# Nanobody design against Buchnera aphidicola TusB

This site on TusB from Buchnera aphidicola poses a mixed chemical problem. Aliphatic and aromatic side chains lie among lysines, amides and an aspartate, spread over helices, strands and loops. A binder has to cover the nonpolar surface while finding partners for the polar groups it buries.

Target sequence: MLHILMRSPFEINMILLIDLLRSNDDVVVLQDSVILSVNDNIFLKKLLSIPIVLYAIKQDVYARGIQKIISYKVNVIDYVQFVYLTKKHKKQMSW

Starting nanobody: QVQLQESGGGLVQPGGSLRLSCAASGRTSGYVITGWFRQAPGKGREFVASIDRITGSTDYTDSVKGRFTISRDNAKNTMYLQMNNLKPEDTATYYCARRNWYDSGNREEYYDHWGQGTQVTVSS

Structure prediction before any mutation:
């Protein structure tokens, strides 16, 4: 399943998201959710304890000026790669 | 961590062909671009080719265009470099590398995981 996060992690039920995540799920953070990708973010550590792949959209990372503090464990992509990810998964959930 | 292992290097005559492989083990999900670099004795490491894991899009340095082809096998978690019409100037140690950040550049410092290298020698 592809999980798409757009809002601040303080506006998302992160506990529920973490409980729903399974191996082979992909997580993409857009807009305000890109702050999840910053080093030492407490939710990032919890997400990466699950065998999922985490992606952040490059445009939103740059718009917030956080490019230098993004965790090396996060895959920074643009919209072309994002479209391919939406084709990879049969089911998607927005948060 | 991810481990990268190159194979397929060797000695070949000018005009010959080789196929390099880059097999990944360990954590295999934390990358966007896989690429090949090469280093001749006494020279810096130079970009050769790259492939986007998600889209399949490829890029090549000018001196290898039309002769080298990068490809991937997602099932085997392996990337390949098919090198045709090899020339003496292609002699180098070839390294595979990965990066987790998409960017339009091919700069060496963008890559954060490197293999050990495999020697390619083209000599008559």

Every structure here is computed, and each reported effect rests on a prediction about the interface, with nothing measured. Numbering runs sequentially along each chain and follows no antibody scheme. All edits are to the nanobody, and each mutant is compared with the working design, the best one up to that point.

Mutant 1. Introduced into the starting design, threonine 55 to serine produces a predicted loss in binding. Thr55 in CDR2 rests against the target's Tyr84, and serine lacks its methyl group. That packing may matter, but the mutant cannot be placed reliably on the target, so the cause is uncertain.

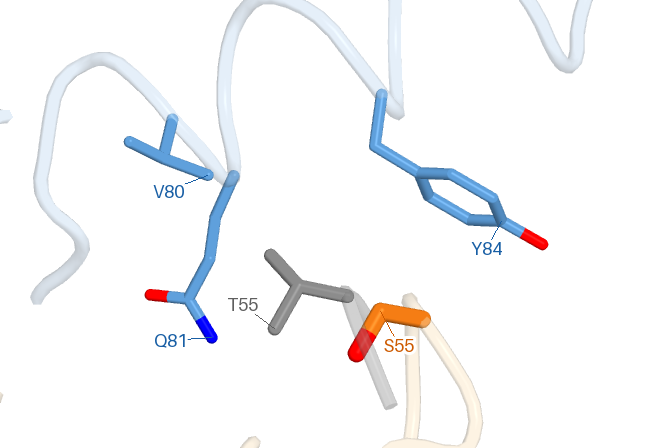
Threonine 55 to serine near target Val80, Gln81 and Tyr84, with the old side chain gray, the new one orange and target residues blue. Dashes in these pictures mark polar contacts in a single prediction; the description keeps to bonds found in a majority of the models.

Mutant 2. Under serine 29 to glycine and aspartate 112 to asparagine, predicted affinity goes up sharply. Ser29 in CDR1 lies against target Val53, whereas glycine makes no lasting contact, and neither does either residue at CDR3 position 112. The contacts do not explain the gain, and neither edit can be credited alone. Both enter the working design.

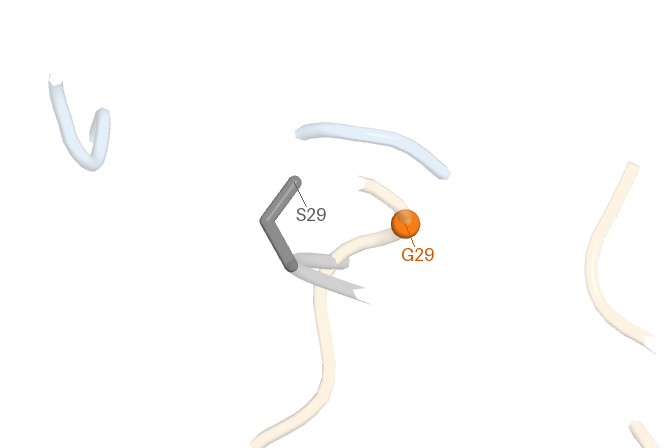
Serine 29 to glycine, with the old binder laid onto the new pose and no target residue close enough to draw.

Mutant 3. What glycine 29 to methionine, glycine 30 to alanine and aspartate 103 to glutamate do to modelled binding is strengthen it. Met29 just brushes target Tyr72. Where Gly30 only skims the surface, Ala30 forms a backbone hydrogen bond with target Tyr72 and sits against Lys73, Val74 and Asn75. In CDR3, Asp103 hardly reaches target Lys58, but the longer glutamate makes a salt bridge to it and a hydrogen bond to target Tyr62. Closer packing and longer reach may both contribute, and all three edits are carried forward.

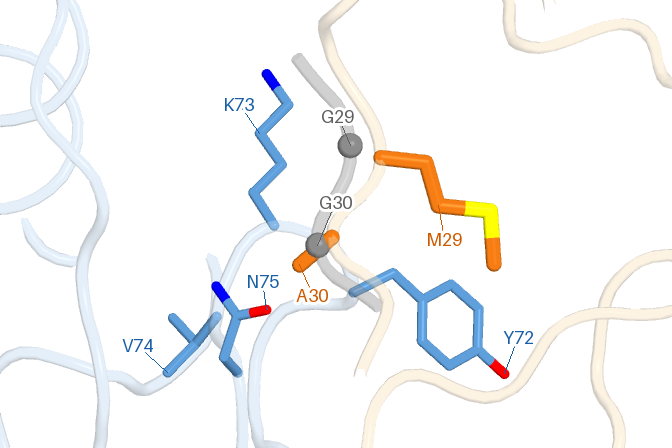
Glycine 30 to alanine and glycine 29 to methionine beside target Tyr72, Lys73, Val74 and Asn75.

Mutant 4. According to the structural model, combining alanine 30 to aspartate, aspartate 52 to threonine and asparagine 100 to valine greatly decreases binding. No dependable pose emerges. In the working design, Ala30 fits against the target, Asp52 in CDR2 hydrogen-bonds to target Gln81, and Asn100 in CDR3 bonds to the backbone of target Val74 and Val76. Valine has no side-chain donor and Asp30 brings charge to a close contact, but the blame cannot be divided.

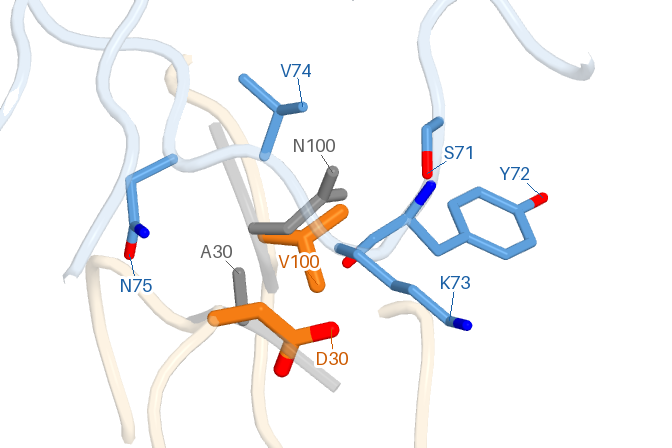
Alanine 30 to aspartate and asparagine 100 to valine, laid onto the earlier design's pose beside target Ser71 through Asn75.

Mutant 5. With tyrosine 31 to histidine and glutamate 103 to phenylalanine, the predicted interaction suffers badly. His31 in CDR1 gains a backbone hydrogen bond to target Asn75, which Tyr31 only grazes. Phe103, however, gives up the salt bridge to target Lys58 and the hydrogen bond to Tyr62. Those losses are the likelier cause, although the edits are not separated.

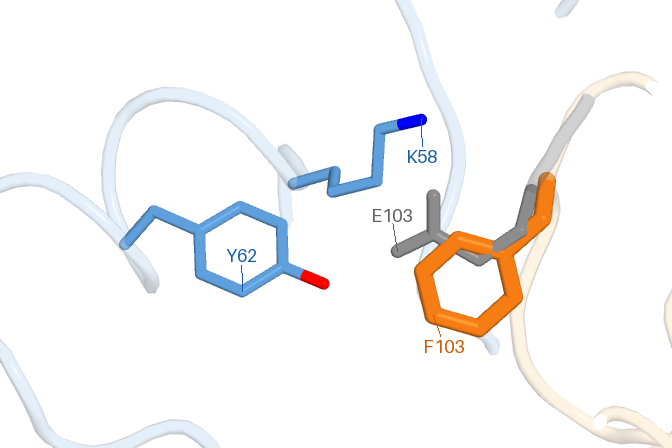
Glutamate 103 to phenylalanine with target Lys58 and Tyr62.

Mutant 6. Introduced into the working design, tryptophan 101 to serine produces a large loss in predicted binding. The CDR3 indole packs against target Val76, which serine scarcely reaches. Nanobody Tyr102 also leaves target Gln81, and Glu103 loses its salt bridge, suggesting that the large ring helps to seat the loop.

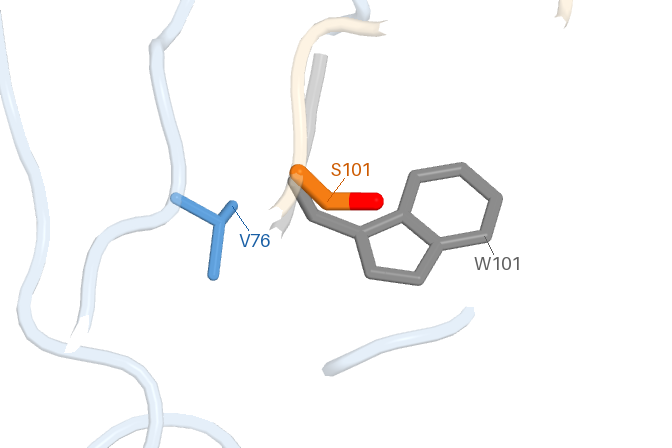
Tryptophan 101 to serine beside target Val76.

Mutant 7. Under arginine 53 to threonine, threonine 55 to glutamate and tryptophan 101 to phenylalanine, computed affinity goes down steeply. Arg53 in CDR2 hydrogen-bonds to target Asn75, while threonine makes no stable contact. Glu55 trades packing on target Gln81 and Tyr84 for a hydrogen bond to Gln81. Phe101 still meets target Val76, and nanobody His113 gains contact with target Tyr72. The CDR2 losses may be responsible, but phenylalanine is not cleared.

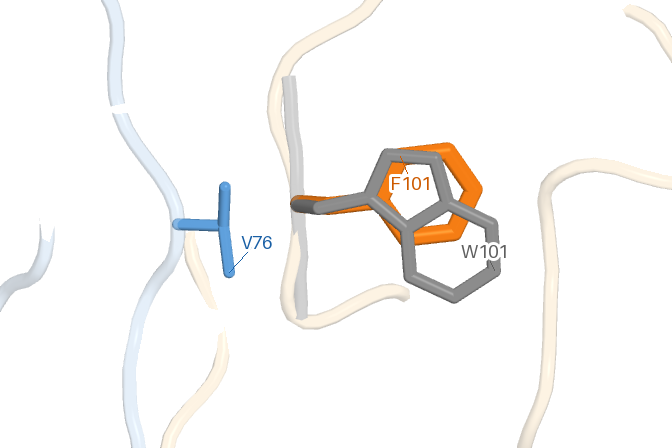
Tryptophan 101 to phenylalanine beside target Val76.

Mutant 8. What tyrosine 102 to arginine does to predicted binding is weaken it. Arginine keeps this CDR3 position's backbone bond to target Val76 and its packing on Asp78 and Gln81. It adds contact with target Ile77, a backbone hydrogen bond involving Lys58 and a salt bridge to Asp78. The contacts alone do not account for the decline, though confining and desolvating a long charged side chain may cost more than they return.

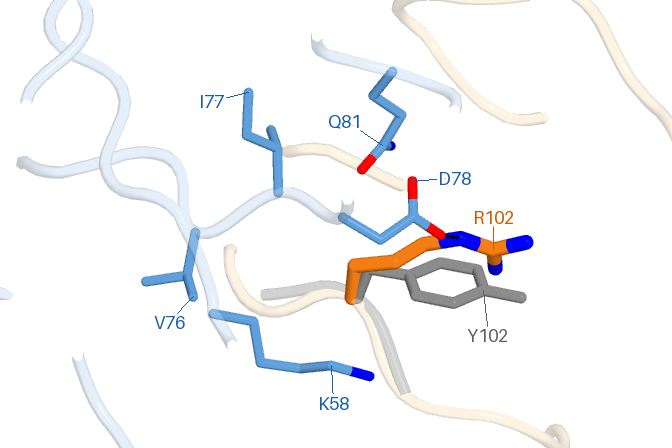
Tyrosine 102 to arginine among target Lys58, Val76, Ile77, Asp78 and Gln81.

Mutant 9. According to the structural model, arginine 53 to tyrosine decreases binding. The hydrogen bond to target Asn75 disappears, the ring finds no steady partner, and nanobody Thr55 slips off target Gln81. This position appears to need arginine's flexible reach and hydrogen-bond donors.

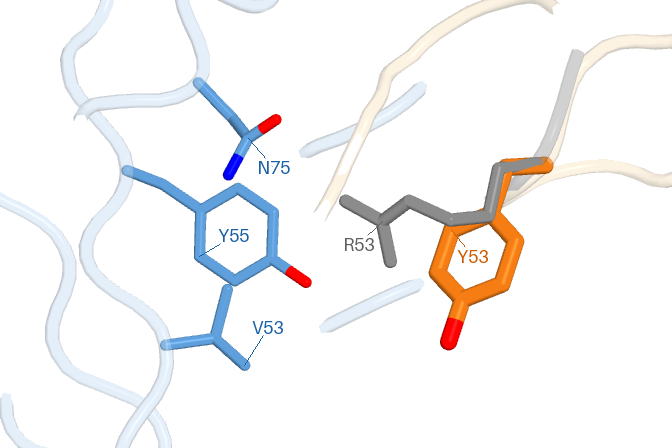
Arginine 53 to tyrosine near target Val53, Tyr55 and Asn75.

Mutant 10. The modelled interaction between the target and the aspartate 52 to tryptophan mutant suffers heavily. A hydrogen bond to target Gln81 becomes a packing contact, and nanobody Ile54, Thr55 and Tyr102 all lose their hold on that glutamine. Nanobody Arg53 picks up target Val53, but the bulky indole seems to crowd out its neighbors.

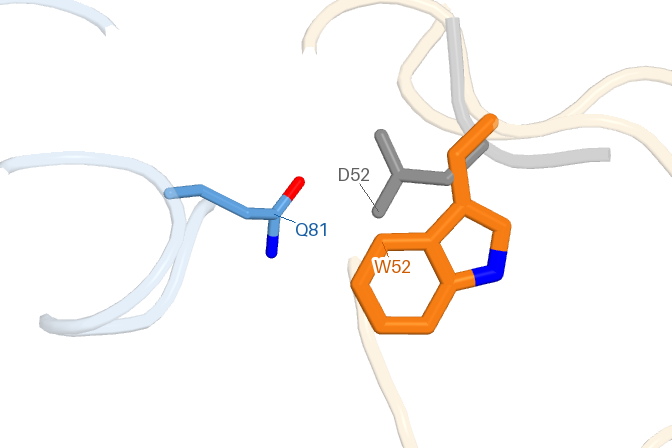
Aspartate 52 to tryptophan at target Gln81.

Mutant 11. Introduced into the working design, isoleucine 54 to threonine produces a large predicted loss in binding. Ile54 in CDR2 lies against target Tyr55 and Gln81. Threonine keeps Gln81 and touches target Leu85 but loses Tyr55. The shorter, more polar side chain probably covers this largely nonpolar patch poorly.

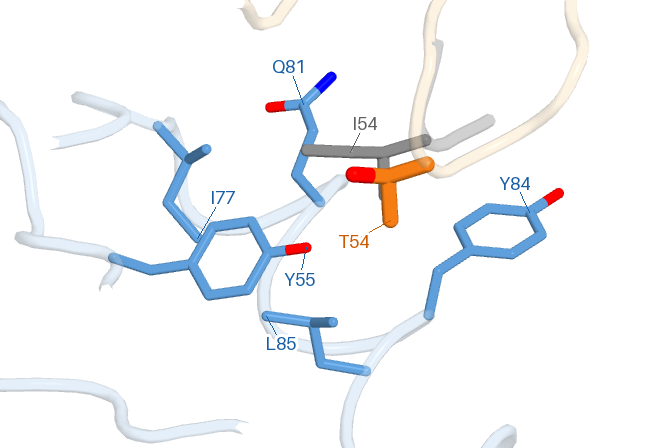
Isoleucine 54 to threonine among target Tyr55, Ile77, Gln81, Tyr84 and Leu85.

Mutant 12. Under alanine 30 to serine and glutamate 103 to glycine, expected affinity goes down markedly. Of the alanine's target partners, Ser30 keeps only Lys73, while Gly103 loses the bonds to target Lys58 and Tyr62. Nanobody Met29 gains contacts with target Val53 and Asn75, and Thr55 leaves target Gln81. Either edit could drive the decline.

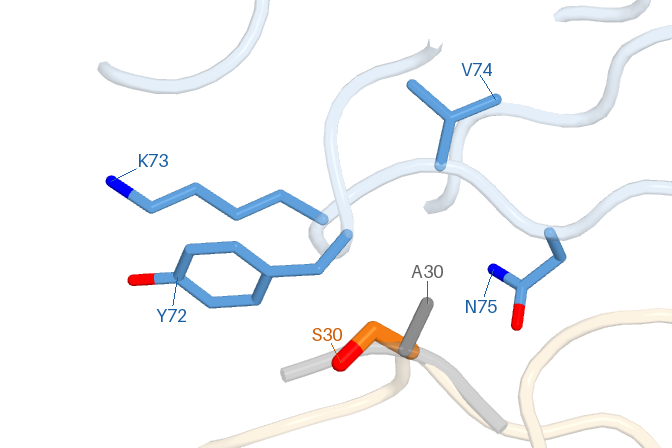
Alanine 30 to serine beside target Tyr72, Lys73, Val74 and Asn75.

Mutant 13. What alanine 30 to glycine and tyrosine 102 to glycine do to computed binding is weaken it severely. Gly30 moves its backbone bond from target Tyr72 to Lys73 and loses the alanine's packing. Gly102 keeps the backbone bond to target Val76 but no longer covers Asp78 and Gln81. Backbone pairing alone seems insufficient, and the glycines may also loosen their loops.

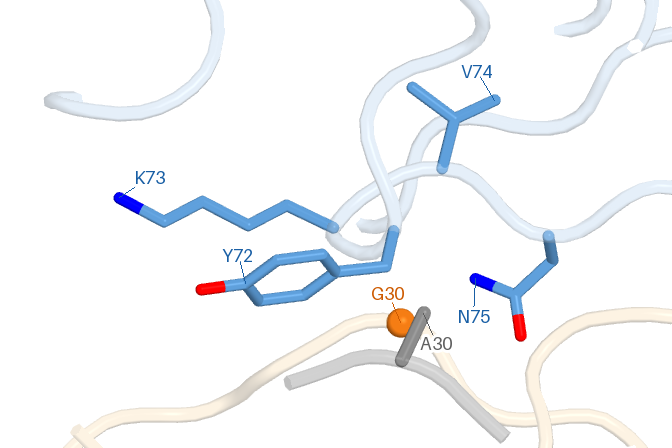
Alanine 30 to glycine beside target Tyr72, Lys73, Val74 and Asn75.

Mutant 14. According to the structural model, tyrosine 102 to threonine increases binding. Threonine preserves the backbone bond to target Val76 and the packing on Asp78 and Gln81, and its hydroxyl adds hydrogen bonds to the Val76 backbone and to Gln81. Unlike tyrosine or arginine, it holds a polar group close to the main chain, apparently where these partners lie. The edit joins the working design.

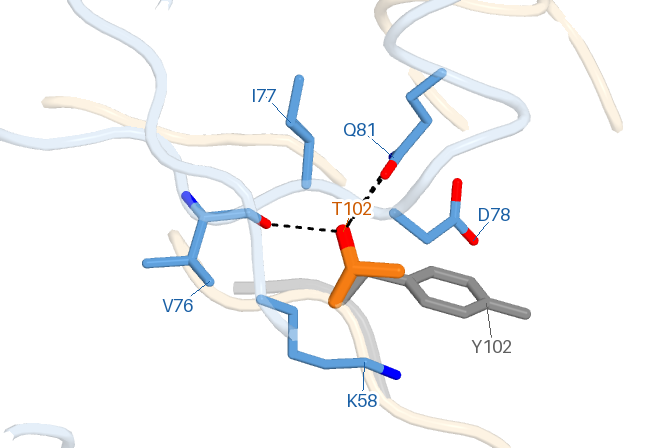
Tyrosine 102 to threonine among target Lys58, Val76, Ile77, Asp78 and Gln81.

Mutant 15. With glutamate 103 to asparagine, the predicted interaction suffers. The shorter, neutral amide makes only glancing contact with target Lys58 and Tyr62, losing the salt bridge and hydrogen bond. Nanobody Trp101 gains contact with Lys58 but loses its own hydrogen bond to Tyr62. Together with the weak contact made by the original aspartate, this suggests that both length and charge matter.

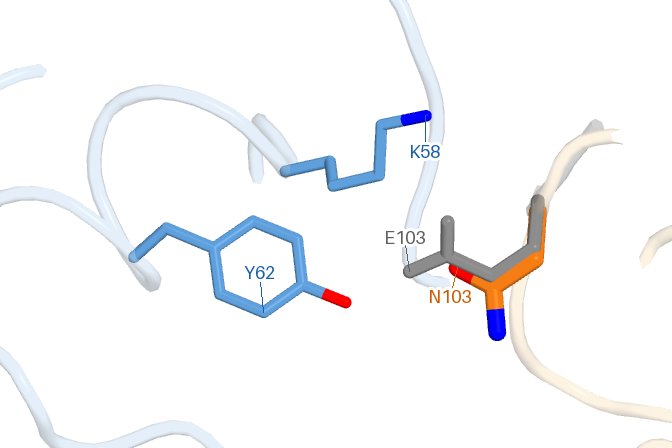
Glutamate 103 to asparagine with target Lys58 and Tyr62.

Mutant 16. Introduced together, aspartate 52 to asparagine, asparagine 100 to valine and threonine 102 to serine produce a large loss in predicted binding. The mutant has no reliable pose, leaving the fate of the bonds to target Val74, Val76 and Gln81 unknown. Mutant 4 shares Val100 and also lacks a clear pose, but both replace Asp52 too, so neither position is singled out.

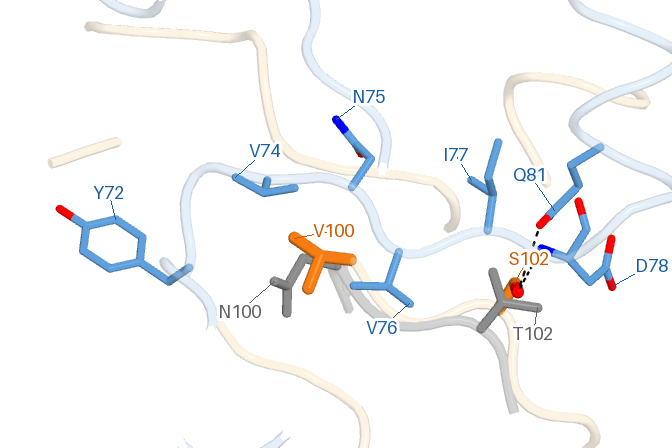
Threonine 102 to serine and asparagine 100 to valine near target Tyr72, Val74 through Asp78, and Gln81.

The best design overall is mutant 14, which has a confidently modelled interface and is predicted to bind far better than the start. It carries Met29, Ala30, Thr102, Glu103 and Asn112.

Final nanobody: QVQLQESGGGLVQPGGSLRLSCAASGRTMAYVITGWFRQAPGKGREFVASIDRITGSTDYTDSVKGRFTISRDNAKNTMYLQMNNLKPEDTATYYCARRNWTESGNREEYYNHWGQGTQVTVSS

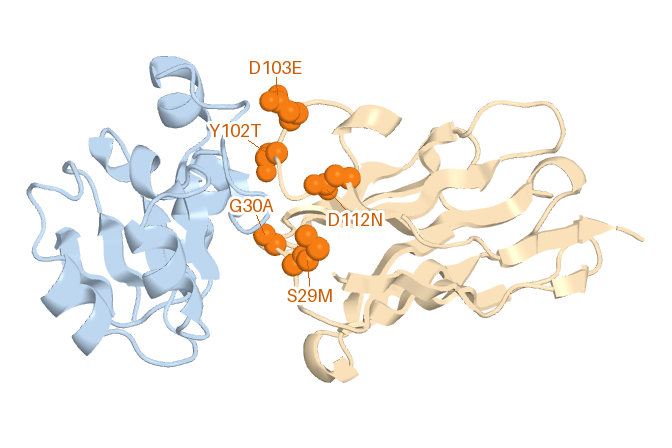
The whole final complex, with the target pale blue, the binder pale orange and side chains that differ from the start as orange spheres.

The predictions favor a CDR3 that pairs with the target's backbone at Val74 and Val76 through nanobody Asn100 and Thr102. Position 102 does best with a compact hydroxyl side chain that also reaches target Gln81. Position 101 suits tryptophan, which in the final design covers target Val61, Tyr62, Gln67, Ile70 and Val76. Position 103 suits an acid long enough to reach target Lys58 and Tyr62.

In CDR2, the models favor a small acceptor at 52 for target Gln81, arginine at 53 for target Tyr55 and Asn75, a branched hydrophobe at 54, and threonine at 55 against target Tyr84. In CDR1 they favor alanine at 30, although it is never changed alone. They argue against bulk at 52, an aromatic ring at 53, smaller side chains at 54, 55 or 101, and an uncharged residue at 103. Arginine at 102 is also disfavored, even though it adds a salt bridge.